Tuning a nanobody against a sugar ABC transporter substrate-binding protein

The surface this nanobody covers is a stretch of beta strands and neighbouring loops, mixing exposed hydrophobic side chains with asparagines and an arginine. It belongs to a sugar ABC transporter substrate-binding protein from Enterobacterales, possibly just one domain of it. Every structure and outcome here is computed, and none is measured.

Target: MKNVYYDEGFSGNNKYTFEVYELDDGSYKAVARRWNRKLNLVNVETHFVATTRADLREQNYPRTRQVKIFLNSDFWSNQNGQD

Starting nanobody: EVQLQASGGGLVQAGGSLRLSCAASGRTSYIRIMAWFRQAPGKEREFVTAIQPKNGRTSYTDSVKGRFTISRDNAKNTVYLEMNSLKPEDTAVYYCATDLVDEYDPFADDDTELYWGQGTQVTVSS

The two are predicted to dock like this:
């Protein structure tokens, strides 16, 4: 399993992270997290599993800035025949 | 709404130990993090430690690492603070607090406000 995408951002006492991992079988896991910066702990975490890049794009993601950036990022531009 | 009841404070000699409890009641399903803060006279309230009840992950301020341990009993909606090797500088009112998350939009881009319980006095004499 390897990390293939990461982004983070801050808003007040919140930190938001978004991570994507490619598993050994070619499938994907994505994780959206919100962190309470004062407590230094995650307070919201949601996982997504997708079999293909097309499936990964179509998950029911939270509407965070980090997800918006991901969906418009170069991650989608660097495909080599996968879909 | 959530109610937090902190207890277990008292007077103890330096080097001693004390155990605080914080019991949560009400809408406890929205609790994501339970935390301890403390406030010494003339100082701002400061973070001490926190725990995620769901998975047991913890965070500690540096000055209490190795001396204080936060733990949970999810069946009782209660967290505990074991304080060992107490020092006079640990003297403060200790507050239990919780980080609640909106069930309808948990990733909302707003500041998370803490809910606070009543404090319990800890006094460490030399």
């Amino acid at each position: 399993m390897k990390n293939v995408y990461y982004d983070e951002g801050f808003s007040g006492n919140n930190k938001y992270t978004f991570e994507v991992y490619e598993l050994d079988d070619g499938s994907y896991k994505a994780v959206a997290r919100r962190w309470n910066r004062k407590l230094n702990l995650v307070n919201v975490e949601t996982h997504f599993v997708a079999t293909t890049r097309a499936d990964l794009r179509e998950q029911n993601y939270p509407r965070t800035r980090q997800v918006k950036i991901f969906l418009n990022s170069d991650f989608w531009s660097n495909q080599n025949g996968q879909d | 709404e959530v109610q937090l009841q902190a207890s277990g404070g008292g007077l103890v000699q330096a080097g001693g130990s004390l155990r605080l409890s914080c019991a949560a009641s009400g809408r406890t399903s929205y609790i994501r993090i339970m935390a301890w803060f403390r406030q010494a006279p003339g100082k701002e309230r400061e973070f001490v430690t926190a725990i995620q009840p769901k998975n047991g992950r913890t965070s500690y301020t540096d000055s209490v690492k190795g001396r204080f341990t936060i733990s949970r009993d999810n069946a009782k909606n209660t967290v505990y603070l074991e304080m060992n090797s107490l020092k006079p500088e640990d003297t403060a009112v200790y507050y239990c607090a919780t980080d609640l998350v909106d069930e309808y939009d948990p990733f909302a881009d707003d500041d998370t406000e803490l809910y606070w319980g009543q404090g319990t006095q800890v006094t460490v004499s030399s």

Numbering runs sequentially along each chain, with no antibody scheme. At the start, the binder's CDR1, CDR2 and framework gather around target Leu39 and Leu41, while CDR3 reaches across target Asn43, Val44 and Arg34. Each candidate is built on the current lead and compared with it.

1. The Phe107Ile variant is predicted to bind far worse. In CDR3, Phe107 lies against target Ala32, Arg33, Arg34, Val44, Thr46, Pro62 and Thr64. The variant has no reliable pose to inspect, but a smaller, branched side chain likely cannot cover that patch as a flat ring does. Phe107 stays.

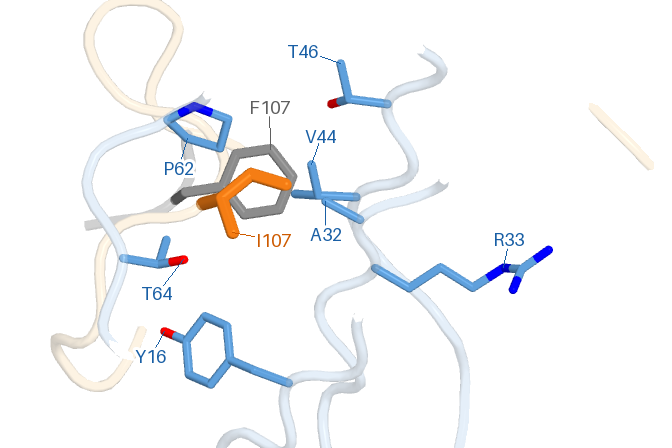
Phe107Ile near target Ala32, Val44 and Pro62, with the old side chain gray, the new one orange and target residues blue. In every panel, a dashed line is a polar contact in that particular model; a bond that most other predictions lack is treated as absent in the text.

2. Next come Pro106Tyr and Phe107Gly, and predicted affinity drops sharply. Pro106 touches target Val44, and its backbone hydrogen-bonds to target Arg34. Losing both proline's rigidity and the neighbouring ring could loosen CDR3, though no dependable pose emerges and the two effects cannot be separated. Neither is kept.

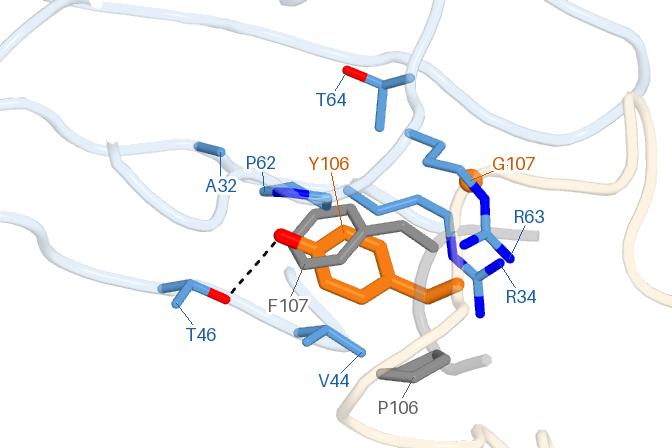
Pro106Tyr and Phe107Gly beside target Arg34, Val44 and Pro62.

3. With Asp99Phe installed, the binder is expected to be much inferior. Asp99 in CDR3 hydrogen-bonds to target Asn36 and Asn43. Phenylalanine cannot make those bonds and adds bulk at a polar spot, which may be why the model cannot place this variant with confidence. Asp99 stays.

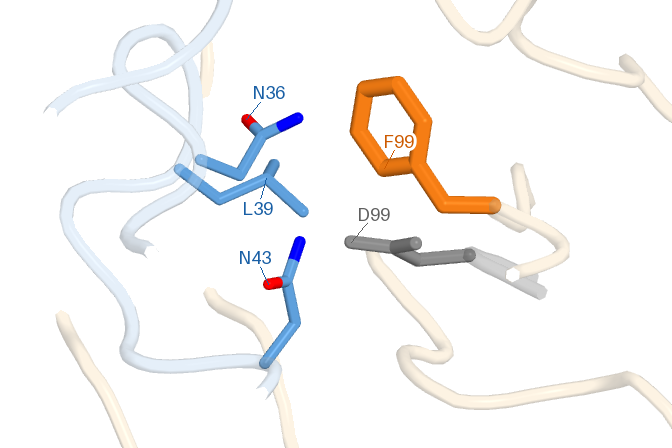
Asp99Phe with target Asn36, Leu39 and Asn43.

4. The Pro106Glu and Phe107Tyr variant is predicted to bind worse, and its pose is uncertain. Tyrosine preserves the ring but adds a hydroxyl, while glutamate puts a flexible, charged side chain where proline meets target Val44. Either could be responsible, so this is no verdict on tyrosine alone. Both are dropped.

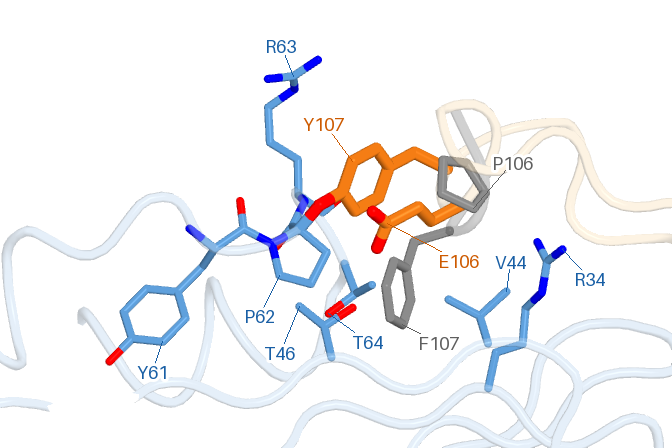
Pro106Glu and Phe107Tyr near target Arg34, Val44, Thr46 and Pro62.

5. For Thr58Met with Pro106Phe, computed affinity falls steeply, leaving no trustworthy pose. Thr58 in CDR2 only grazes target Leu41, so I suspect the lost proline more, especially as Phe107 is intact this time. That remains an inference from a paired change. The starting design is still the current lead.

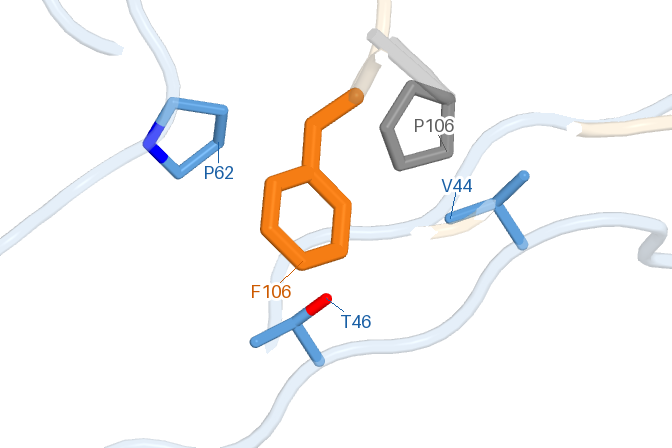
Pro106Phe beside target Val44, Thr46 and Pro62.

6. With Gln52Thr in place, the binder is predicted to be superior. Gln52 in CDR2 rests on target Leu41 and hydrogen-bonds to the backbone of target Val42, whereas threonine only brushes both. The contacts do not explain the gain, though a shorter side chain might let the surrounding surfaces settle together. This becomes the current lead.

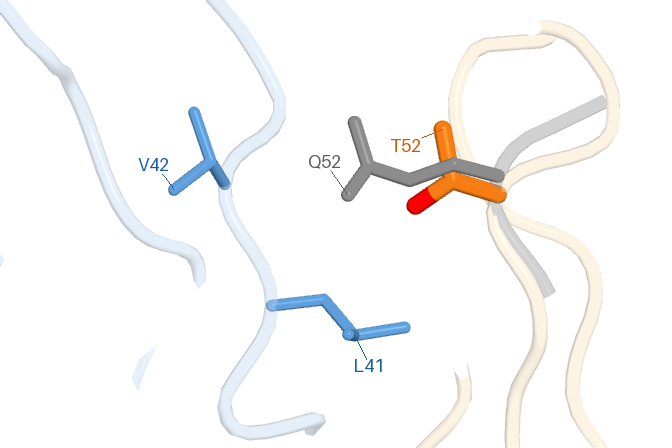
Gln52Thr next to target Leu41 and Val42.

7. The Asp111His and Leu114Glu variant is expected to bind far worse. Both sit in CDR3: in the current lead, Asp111 has no lasting target contact, while Leu114 leans on target Leu39. Putting a carboxylate against that leucine is the likelier problem, but there is no reliable pose to check. Neither is kept.

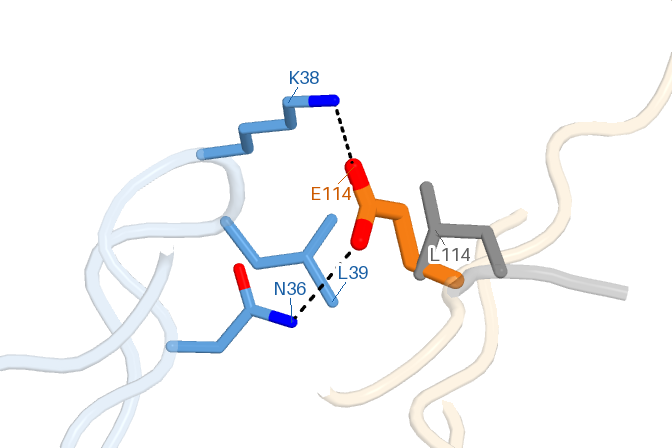
Leu114Glu near target Asn36, Lys38 and Leu39.

8. Now Met34Arg and Phe107Trp go in, and predicted affinity improves. Binder position 34 in CDR1 makes no steady target contact before or after. Trp107 keeps the patch that phenylalanine covers, extends to target Tyr16 and hydrogen-bonds to target Thr46, as suits a larger ring with an NH donor. Meanwhile, backbone hydrogen bonds disappear from binder Pro106 to target Arg34, and from binder Ala108 to target Tyr16 and Arg34. Tryptophan is the plausible contributor, although it is not tested alone. Both replacements carry forward.

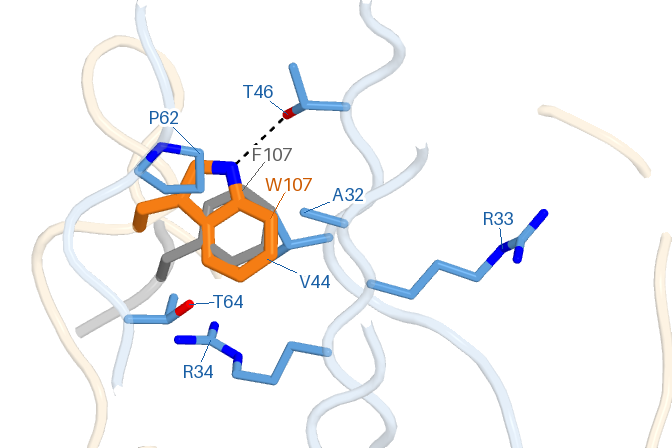
Phe107Trp among target Ala32, Arg34, Val44, Thr46 and Pro62.

9. With Arg57Glu installed, the binder is expected to be roughly equivalent. Both side chains make only glancing contact with target Leu41. Since reversing the charge does so little, this CDR2 position probably lies at the rim of the interface. The current lead keeps Arg57.

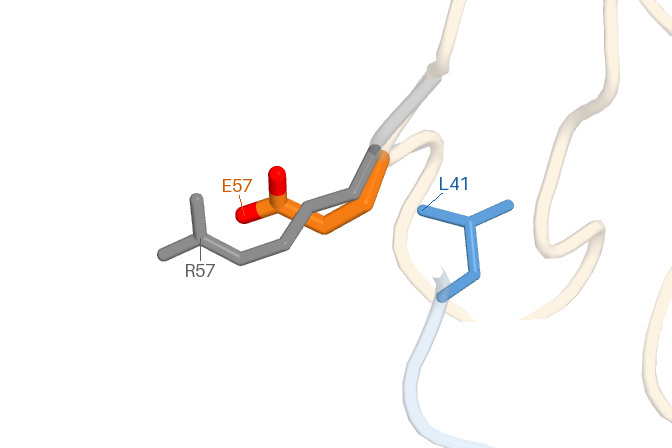
Arg57Glu beside target Leu41.

10. The Ile33Phe and Trp107Val variant is predicted to bind far worse, with no convincing pose. Ile33 in CDR1 fits against target Leu39, Leu41 and Asn43, where a ring could be too bulky. Valine gives up tryptophan's broad face and its hydrogen bond to target Thr46. That echoes Phe107Ile, but both changes may contribute, and both are discarded.

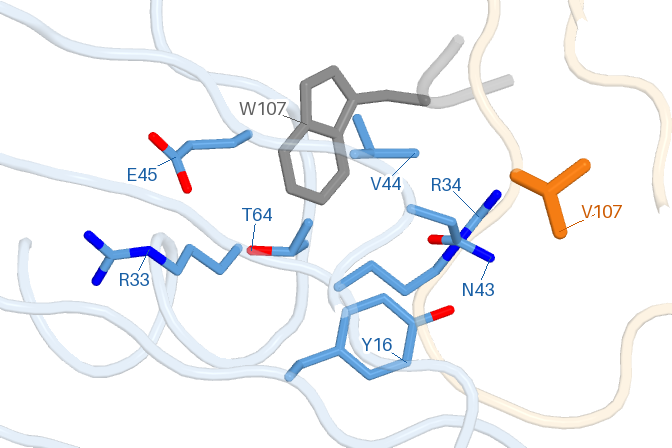
Trp107Val laid onto the earlier design's pose, with target Tyr16, Arg34, Val44 and Thr64.

11. For Ile51Thr, modelled affinity worsens. Either residue at this CDR2 position just skims target Leu41, and binder Thr52 actually gains packing against that leucine. The contacts do not account for the loss; perhaps isoleucine supports the loop from within the nanobody. Ile51 stays.

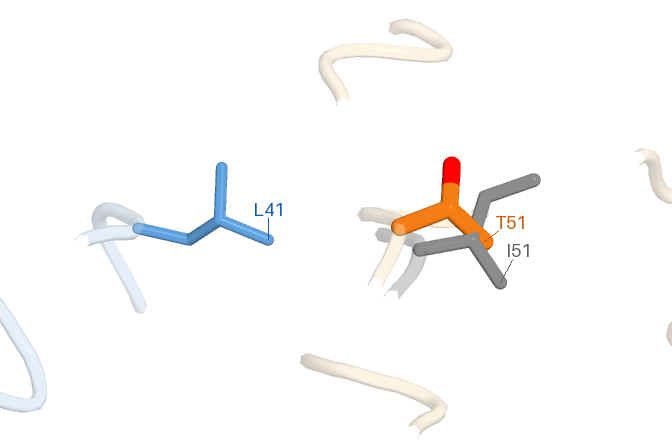
Ile51Thr near target Leu41.

12. With Leu114Ala in place, the binder is predicted to be much inferior, and no dependable pose is found. This single replacement isolates the side chain that meets target Leu39. Alanine adds no charge or bulk, so the loss suggests that leucine's hydrophobic reach itself matters. Leu114 stays.

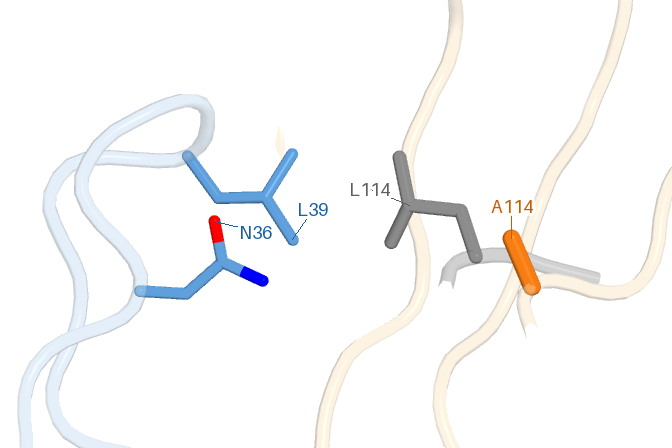
Leu114Ala laid onto the earlier design's pose, with target Asn36 and Leu39.

13. The Tyr30Arg and Lys54Ser variant is expected to bind about equally well. Neither position, in CDR1 and CDR2 respectively, holds a steady target contact before or after. Elsewhere, binder Pro106 regains its backbone bond to target Arg34, while binder Val101 loses contact with target Asn43 and Val44. Those shifts may offset each other. The current lead is unchanged.

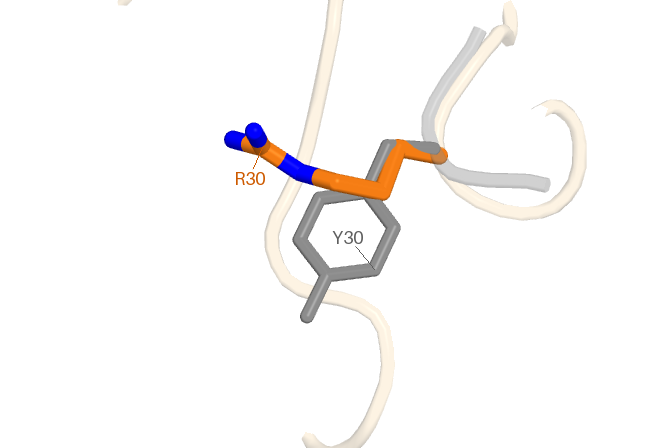
Tyr30Arg, with no target residue close enough to draw.

14. Next are Thr52Gly and Leu114Arg, and computed affinity drops heavily, with no reliable pose. Glycine removes a light touch on target Leu41 and Val42 and may loosen CDR2. Arginine brings a charge to target Leu39. Given the alanine result, losing Leu114 could be enough by itself. Neither is kept.

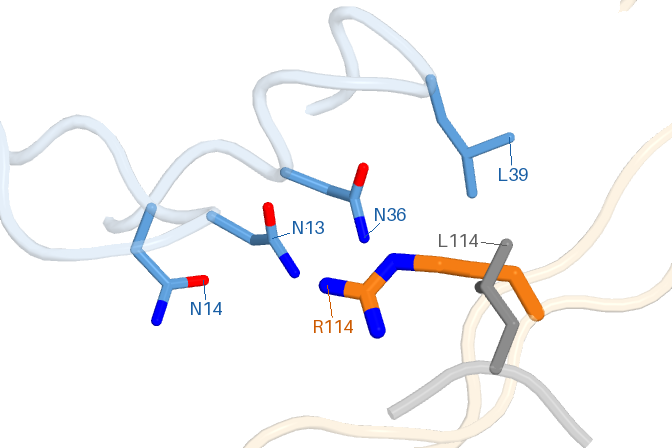
Leu114Arg near target Asn13, Asn14, Asn36 and Leu39.

15. With Ala35Val and Asp110Glu installed, the binder is expected to be much inferior, again without a trustworthy pose. Ala35 in CDR1 sits against target Leu39, where valine may crowd the fit. Asp110 in CDR3 bonds to target Asn14 through its backbone, which glutamate could also do unless it reshapes the loop. The cause is unresolved, and both are dropped.

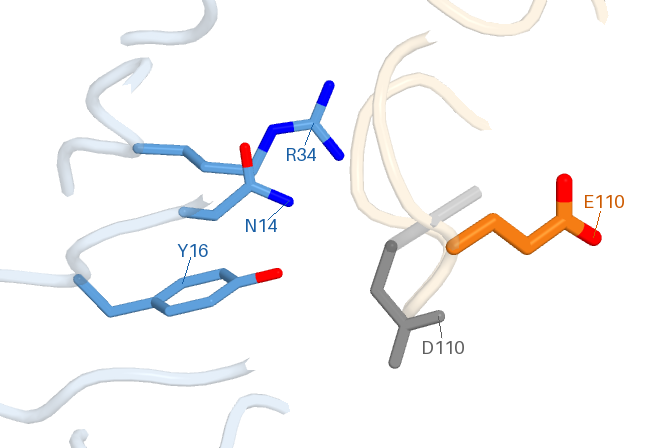
Asp110Glu with target Asn14, Tyr16 and Arg34.

16. The Tyr30Arg and Pro53Thr variant is predicted to bind better. Neither position has a steady target contact, old or new. Binder Thr52 now rests on target Leu41, while binder Val101 leaves target Asn43 and Val44. Because Tyr30Arg changes little when paired with Lys54Ser, an effect of Pro53Thr on CDR2's shape is a reasonable guess, but it is not isolated. Both are kept.

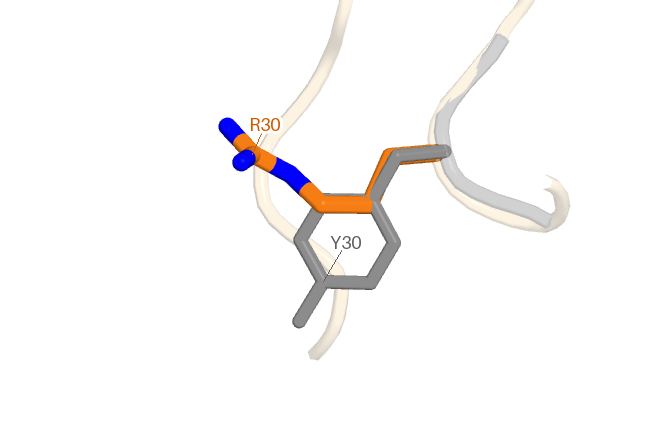
Tyr30Arg, shown without target residues because none lies close enough.

Candidate 16 is the best design overall, carrying Tyr30Arg, Met34Arg, Gln52Thr, Pro53Thr and Phe107Trp. It is predicted to bind far better than the start, with moderate confidence in the modelled interface.

Final nanobody: EVQLQASGGGLVQAGGSLRLSCAASGRTSRIRIRAWFRQAPGKEREFVTAITTKNGRTSYTDSVKGRFTISRDNAKNTVYLEMNSLKPEDTAVYYCATDLVDEYDPWADDDTELYWGQGTQVTVSS

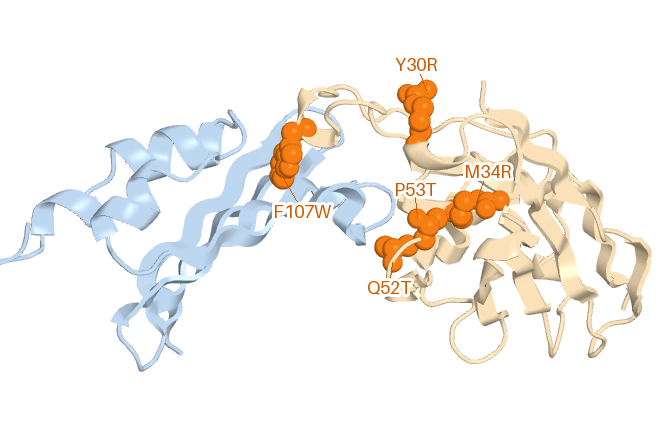
The whole final complex, with the target pale blue, the binder pale orange and side chains that differ from the start as orange spheres.

So what does this target want? The predictions favor a broad aromatic at binder position 107, covering the patch around target Arg34, Val44 and Pro62, with tryptophan also reaching target Tyr16 and bonding to target Thr46. They favor a snug hydrophobic cradle for target Leu39, built from binder Ile33, Ala35, Phe37, Phe47, Ala50 and Leu114. They also favor Asp99 as the polar partner for target Asn36 and Asn43, a compact threonine at binder position 52 beside target Leu41, and keeping Ile51.

On the same computed evidence, avoid small or aliphatic side chains at 107, a bulky hydrophobe at 99, and shrinking or charging 114. Pro106 and the snug residues Ile33 and Ala35 are best left alone too, although the evidence there comes only from paired replacements.